# Reshaping a minibinder against a bacterial SnoaL-like protein

The starting design was a 65-residue minibinder that laid its second helix against a bacterial SnoaL-like domain-containing protein.

Target: MTIEELAKRVQALEDIEAIKQLKATYSEVCDDNYNPKRMLEIFTEDAVWDGGERFGKHTGHKELKEFFTNVGKGLVFGAHFFLQPRVTLTGPTTAKANWYLWQTSTMANGKGVWICGLEDDEYRKGKDGKWRISHMKLTLFYASSYEDGWHKSKWSGLE

Starting design: SEMVRGEEARRRLAALKSALERKEAEGKPSNAAAYDLYMAQVRVKNGGSVPLKTLEKIARMIEEL

Predicted complex (target, then binder):
């Protein structure tokens, strides 16, 4: 193995680790009431956040700012866990990944909720060397109230 | 069980938004009402429908502020 080949392998590992750290930052920002200023720093200007029918599809910083500002109003407490990472570099400045989401939250109406889903993400590395989220697709498995749980009602947490 | 959609849903949601804005101007904000209203608006924007009971719930939350 040449030094050049080794350097490429190290760079790939560093990029994968940077993407994992970025997703951990996204989790922290979610738990900071979806702070819009911090969100816009980690999403590309053309980024898409796609929460399906229940949370809608939001494109670009203007729509993302509006979305995160309003979703933050619904959240009193959040703990977002992104689990079982699968990260694939698709080019020198592009990547995709998926993660399981497990989330516990207290909503503004006082309801405790469990949320579980899968997030399919795309990432881009900017000219500044920083990776940002360019596309996020949340597929919900359930969003249940604490009282009912997923076995009684998959969607009671969104009522 | 009754659902509201399209232009009728948009009109009702706009009226609720105006009512909430008046309460906010009176110093009576509600994050729960604001969130529920916003999420209903998102569903209608994406071509979906909203239960009439959801709109009635939001109205009561605002009224009781």
């Amino acid at each position: 193995m040449t030094i050049e080949e080794l350097a490429k392998r190290v760079q790939a590992l560093e990029d994968i680790e940077a993407i994992k750290q970025l997703k951990a930052t996204y989790s922290e920002v979610c738990d900071d009431n979806y702070n819009p200023k911090r969100m816009l720093e980690i999403f590309t200007e053309d980024a898409v956040w796609d929460g399906g029918e229940r949370f809608g599809k939001h494109t670009g910083h203007k729509e993302l700012k509006e979305f995160f500002t309003n979703v933050g109003k619904g959240l009193v407490f959040g703990a977002h866990f992104f689990l079982q990472p699968r990260v694939t570099l698709t080019g020198p400045t592009t990547a995709k990944a998926n993660w399981y989401l497990w989330q516990t939250s207290t909503m503004a109406n006082g309801k405790g909720v469990w949320i579980c889903g899968l997030e399919d993400d795309e990432y881009r590395k900017g000219k500044d060397g920083k990776w940002r989220i360019s596309h996020m697709k949340l597929t919900l498995f359930y969003a249940s109230s604490y009282e009912d749980g997923w076995h009684k009602s998959k969607w009671s947490g969104l009522e | 069980s009754e659902m509201v959609r399209g232009e009728e849903a948009r009109r009702r949601l706009a009226a609720l938004k105006s009512a909430l804005e008046r309460k906010e101007a009176e110093g009576k904000p509600s994050n729960a009402a604001a969130y529920d209203l916003y999420m209903a608006q998102v569903r209608v924007k994406n071509g979906g429908s909203v239960p009439l009971k959801t709109l009635e719930k939001i109205a009561r939350m605002i009224e009781e502020l």

At one end of that helix, binder N31 met target K73, and A32 sat against the target's A108 and N109. Binder Y35, Y38 and M39 covered a largely nonpolar patch including target F55, F67, V71 and M107, while V42 reached target H58.

Every structure and verdict here came from computation, and no affinity was measured. Each step made changes to the template, the best design so far, and was judged against it.

## Step 1: Y35E, M39Q

Binder Y35 had rested on target V71, G74 and M107, and M39 on F55. The variant was a much poorer predicted binder and could not be placed reliably. Polar groups probably could not repay the cost of shedding water on this greasy surface.

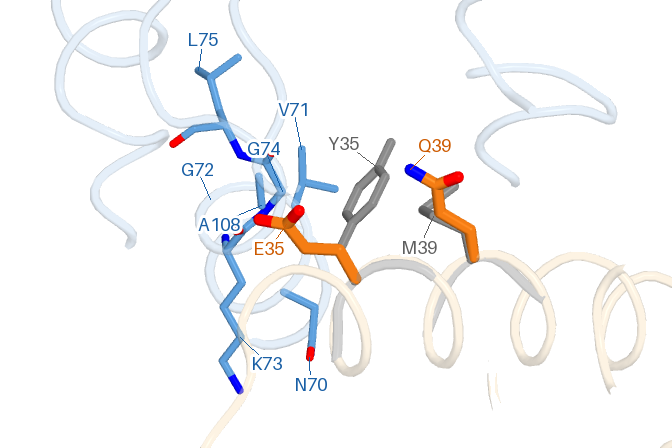
Y35E and M39Q overlaid on the template's pose near target V71, G74 and L75, with old side chains gray, new ones orange and target residues blue. These views use one predicted model apiece and draw its polar contacts as dashes; the text goes by what most predictions agree on, which may be fewer bonds.

## Step 2: N31I, A32T, M39I

These changes replaced the binder's contacts with target K73, A108, N109 and F55. A far poorer predicted binder resulted, with no dependable placement. All the new residues branch close to the backbone, which may have strained the helix or crowded the interface.

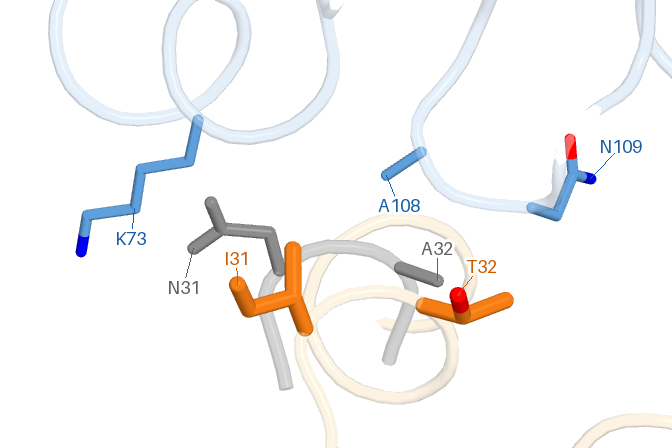
N31I and A32T beside target K73, A108 and N109.

## Step 3: N31P, M39W

Binder N31 had touched target K73, and M39 had touched F55. This pair gave a much poorer predicted binder whose position was uncertain. Proline restricts the backbone and tryptophan needs considerable room, so either could have been responsible.

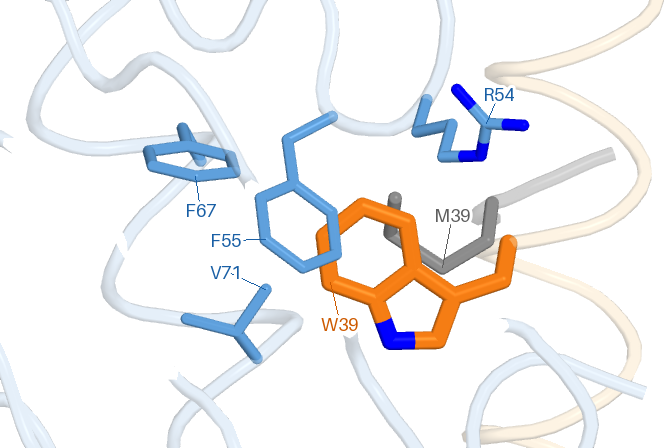
M39W with target F55, F67 and V71.

## Step 4: N31G, R43Q, K45N

Besides N31's contact with target K73, binder R43 and K45 had grazed target E53 and E63. The variant was a poorer predicted binder. G31 only brushed K73, Q43 and N45 found no lasting partner, and A32 lost N109, although Y35 gained L75. Removing positive charges near target glutamates may have contributed.

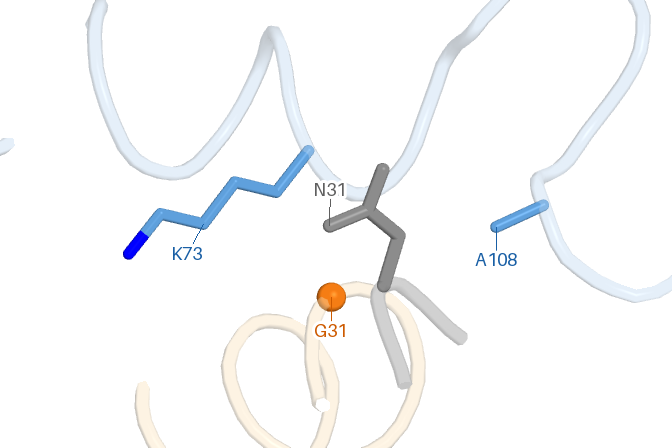
N31G near target K73 and A108.

## Step 5: N31H, Y35F

Binder N31 had lain against target K73, and Y35 against V71, G74 and M107. The result was a poorer predicted binder. All those contacts survived and F35 added L75, so the contacts did not explain the decline.

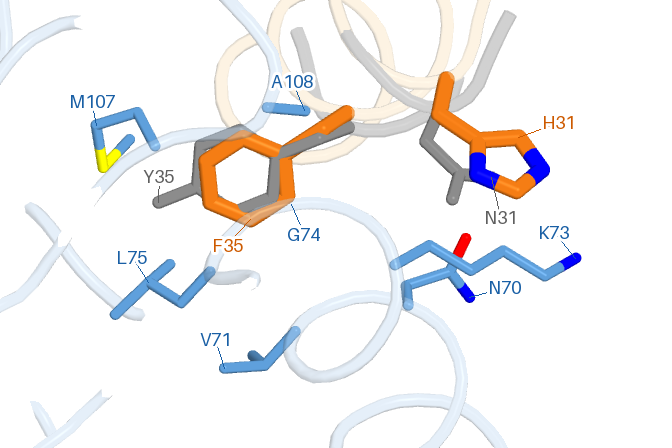
N31H and Y35F among target V71, K73, G74, L75 and M107.

## Step 6: N31W, A32M, N46M

Binder N31 and A32 had met target K73, A108 and N109, while N46 had skimmed G56 and K57. The design came out a far poorer predicted binder, without a trustworthy pose. The added bulk at 31 and 32 may have held the helix off the target.

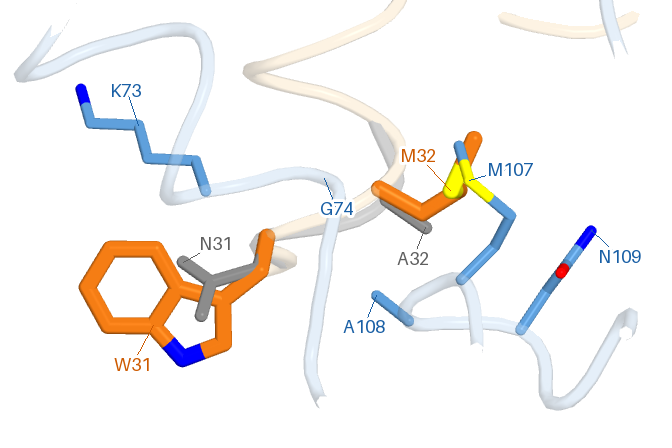
N31W and A32M near target K73, A108 and N109.

## Step 7: N31H, A32E, Y38H

Alongside the changes facing target K73, A108 and N109, this step replaced binder Y38, which had covered E66, F67 and N70. It produced a much poorer predicted binder. H31 kept K73, but E32 lost A108 and H38 lost F67. These nonpolar contacts apparently outweighed what was gained, a salt bridge from binder K45 to target E63 and Y35's contact with L75.

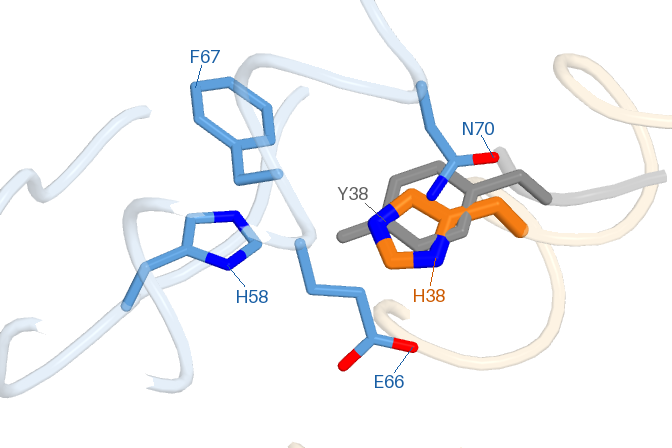
Y38H beside target E66, F67 and N70.

## Step 8: Y35L, M39F, N46Q

Binder Y35 had covered target V71, G74 and M107, M39 had reached only F55, and N46 had skimmed G56 and K57. The combination was a better predicted binder and became the template.

L35 traded M107 for N70, F39 spread across F55, F67 and V71, and Q46 hydrogen-bonded to the backbone of target K57. Binder N31 also gained a hydrogen bond to K73's backbone, and R43 a salt bridge with E53. The ring at 39 plausibly filled the aromatic patch more fully, while glutamine's extra carbon brought its amide within reach, though no change could be credited alone.

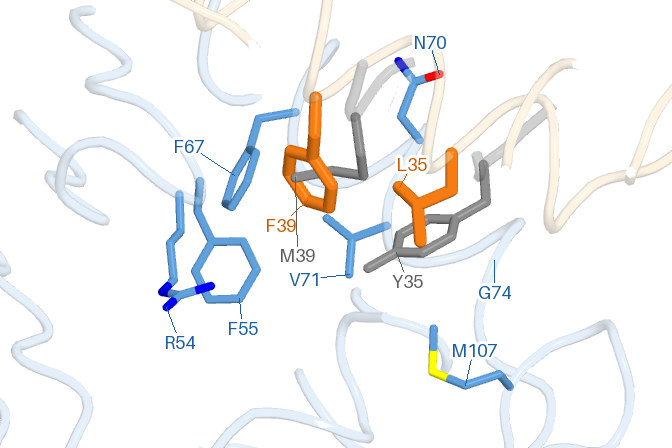
Y35L and M39F against target F55, F67, N70, V71 and G74.

## Step 9: L35S, F39Y, R43Y

Binder L35 and F39 had shared the patch around target V71, and R43 had paired with E53. The variant was a much poorer predicted binder. S35 merely brushed G74, Y39 lost F67, and Y43 lay against E53 and R54 without a salt bridge. Lost nonpolar cover and charge pairing probably outweighed a new hydrogen bond from binder D36 to target N109.

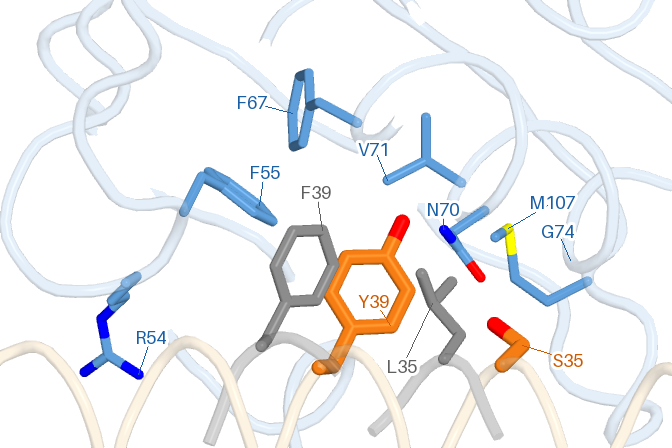
L35S and F39Y near target F55, F67, V71 and G74.

## Step 10: N31D, L35F, V42H

Binder N31 had bonded to target K73's backbone, L35 had touched N70, V71 and G74, and V42 had met H58. A poorer predicted binder emerged. F35 exchanged N70 for L75 and M107, and H42 bonded to target K57's backbone. D31 stayed against K73 but lost its hydrogen bond, probably because aspartate cannot donate one to a backbone carbonyl.

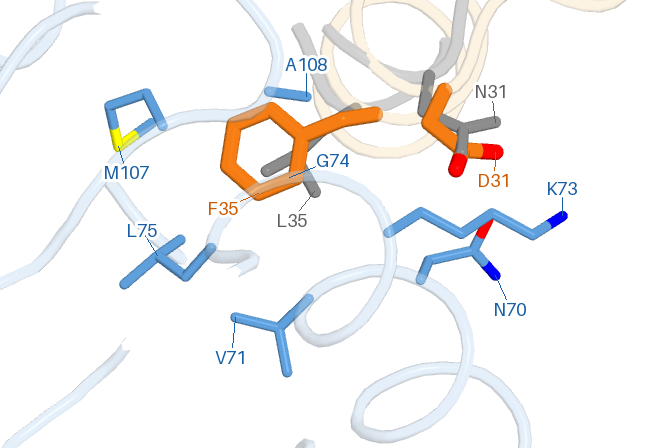
N31D and L35F beside target V71, K73, G74, L75 and M107.

## Step 11: R43T, Q46N

Binder R43 had formed the salt bridge with target E53, and Q46 the hydrogen bond to target K57. Shortening both made a far poorer predicted binder. T43 had no lasting contact and N46 only grazed G56 and K57, suggesting that reach mattered at this polar edge.

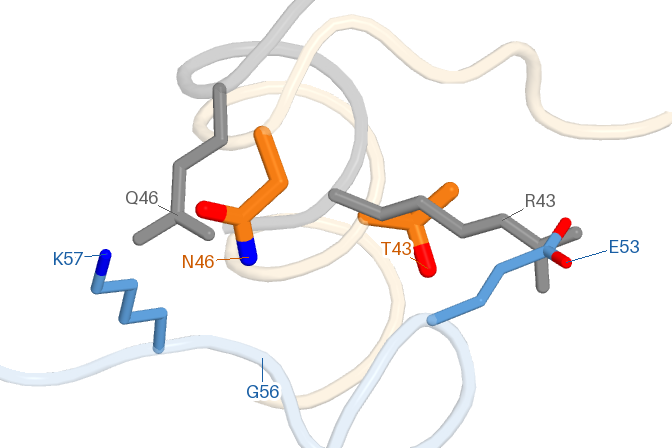
R43T and Q46N facing target E53, G56 and K57.

## Step 12: Y38F, F39I, K57D

Binder Y38 and F39 had flanked target F67, while the binder's own K57, on its third helix, had bonded to the backbone of target E159. This was a much poorer predicted binder, with no reliable pose. Aspartate may have been repelled by E159, but the lost hydroxyl at 38 and ring at 39 were also suspects.

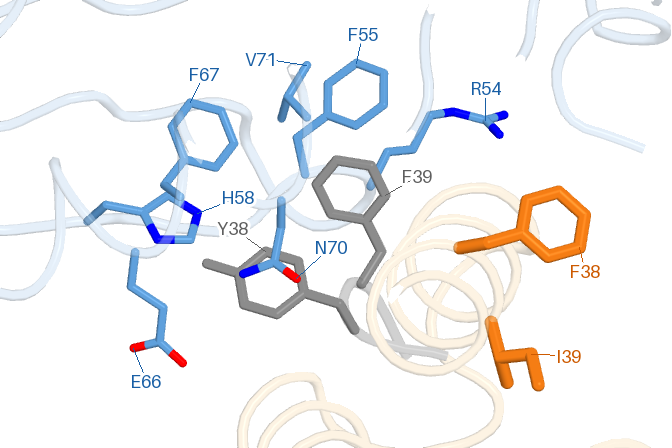
Y38F and F39I overlaid on the template's pose near target F55, E66, F67 and N70.

## Step 13: A32E, F39M, Q46N

Binder A32 had touched target A108 and N109, F39 had spanned F55, F67 and V71, and Q46 had bonded to target K57. The changes yielded a far poorer predicted binder. E32 hydrogen-bonded to N109 but lost A108, M39 kept only F55, and N46 made no bond. With the original residues back at 39 and 46, the weaker contacts returned, consistent with their replacements having helped in step 8.

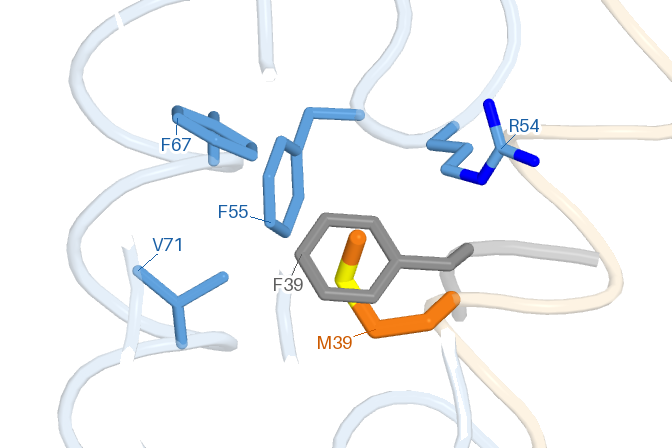
F39M with target F55, F67 and V71.

## Step 14: N31A, L35I, F39I

Binder N31 had bonded to target K73, and L35 and F39 had met around V71. The variant, a much poorer predicted binder, had no convincing placement. Alanine's side chain cannot hydrogen-bond, and the isoleucines may have supplied nonpolar surface of the wrong shape.

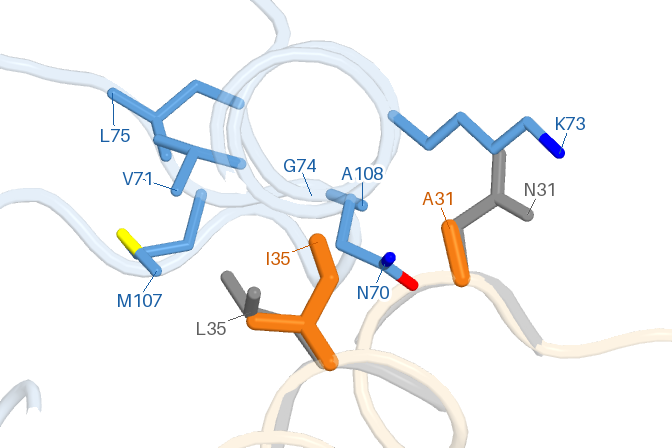
N31A and L35I overlaid on the template's pose near target V71, K73 and G74.

## Step 15: L35Q, F39N, R43L

Binder L35 and F39 had covered target V71 and its neighbors, and R43 had paired with E53. The outcome was a far poorer predicted binder that could not be positioned with confidence. Amides facing a nonpolar patch and leucine facing a glutamate probably mismatched both surfaces.

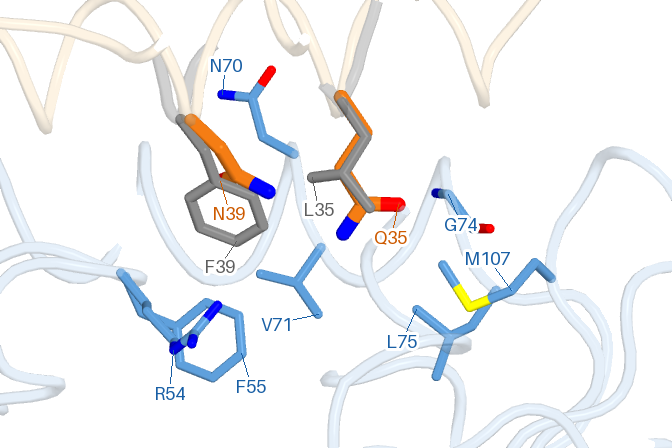
L35Q and F39N overlaid on the template's pose near target F55, N70, V71 and G74.

## Step 16: S30A, G47Q

Neither binder S30 nor G47 had made lasting contact with the target. The pair gave a better predicted binder, which became the template. Q47 lay against target E53 and hydrogen-bonded to its backbone, while A30 remained out of contact and F39 lost V71. The new bond was the likeliest reason, although both replacements also tend to favor a helix.

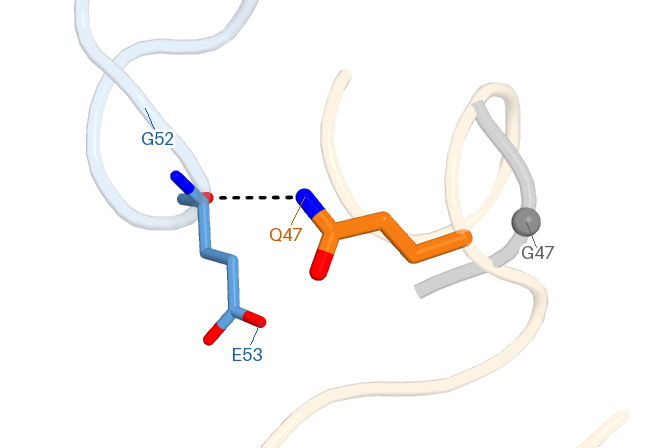
G47Q beside target G52 and E53.

## Step 17: Y38F, K57R

Binder Y38 had by now been touching target H58, E66, F67 and N70, and binder K57 had bonded to L158's backbone while resting on E159. Though conservative, these changes made a much poorer predicted binder. The pose shifted: F38 kept only F67 and N70, R57 disengaged, and L35 and V42 lost contacts. The tyrosine hydroxyl, the lysine or both may have held the binder in register.

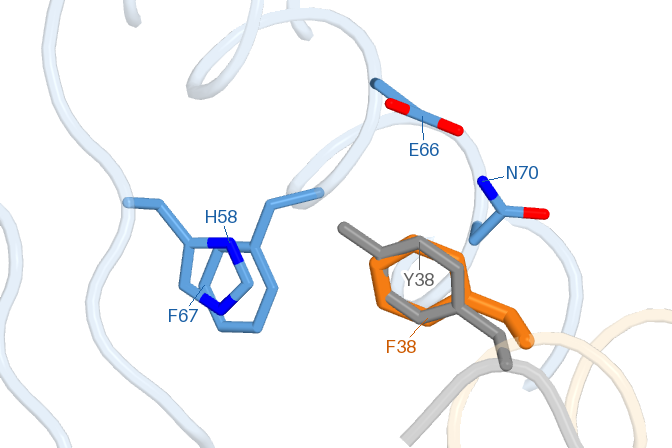
Y38F among target H58, E66, F67 and N70.

## Step 18: Y38R, F39Q

The binder's rings at 38 and 39 had both touched target F67, with F39 also on F55. Without them the design was a far poorer predicted binder of uncertain placement. Flexible polar chains probably covered the target's phenylalanines badly.

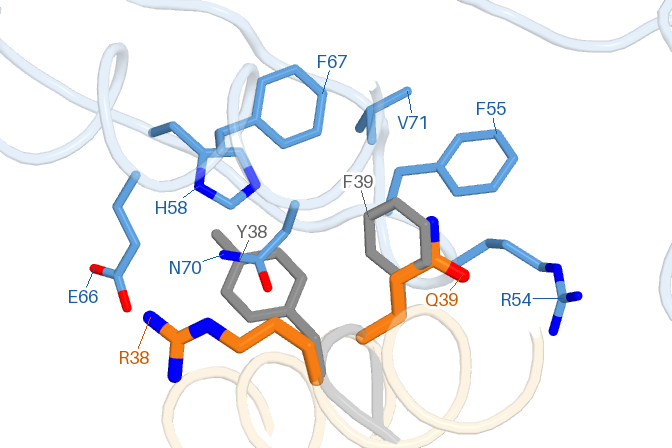
Y38R and F39Q overlaid on the template's pose near target F55, H58, E66 and F67.

## Step 19: F39S, Q46E, K57P

Binder F39 had covered target F55 and F67, Q46 had bonded to target K57, and binder K57 to L158. This too was a much poorer predicted binder, lacking a reliable pose. Serine likely left a gap, glutamate lacks glutamine's hydrogen-bond donor, and proline may have distorted the third helix.

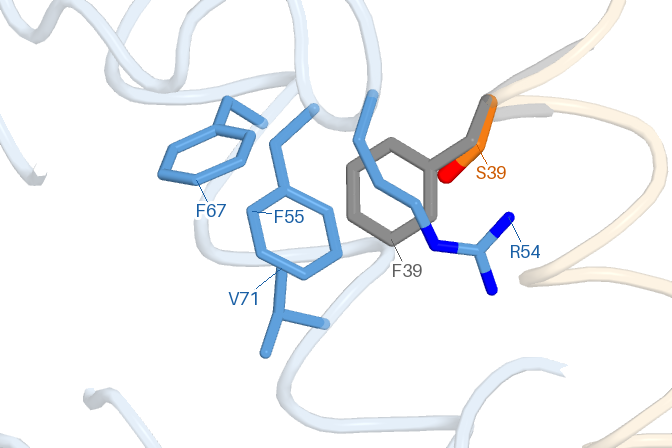
F39S overlaid on the template's pose near target F55, F67 and V71.

## What the target wants

The best design came from step 16 and carried S30A, Y35L, M39F, N46Q and G47Q. It was a far better predicted binder than the start, with a confidently modelled interface.

Final design: SEMVRGEEARRRLAALKSALERKEAEGKPANAAALDLYFAQVRVKQQGSVPLKTLEKIARMIEEL

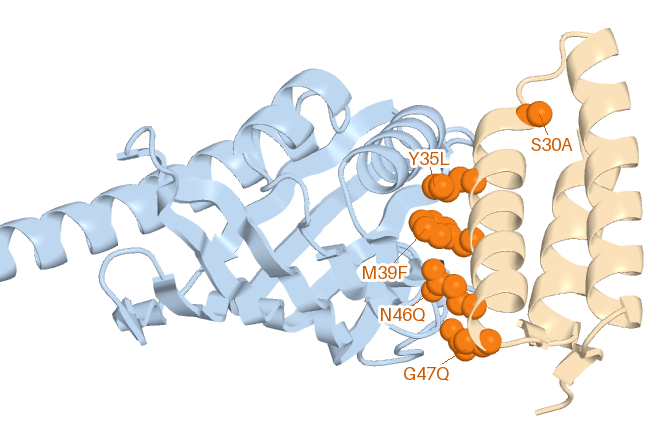
The final complex, with the target pale blue, the binder pale orange and side chains that differ from the start as orange spheres.

The predictions favored a nonpolar center on the binder's second helix: leucine at 35 against target V71 and G74, tyrosine at 38 and phenylalanine at 39 around F67 and F55, and valine at 42 by H58. A small alanine at 32 suited the target's A108 loop.

Around that center, they favored polar side chains with enough reach. Binder N31, Q46, Q47 and K57 bonded to the backbone of target K73, K57, E53 and L158, respectively, and R43 paired with E53's charge.

Designs fared worse with polar or beta-branched residues at 35 or 39, larger residues at 32, shorter ones at 43 or 46, or replacements for N31, Y38 or the binder's K57. Because changes always came in groups, these preferences remain inferences about individual positions.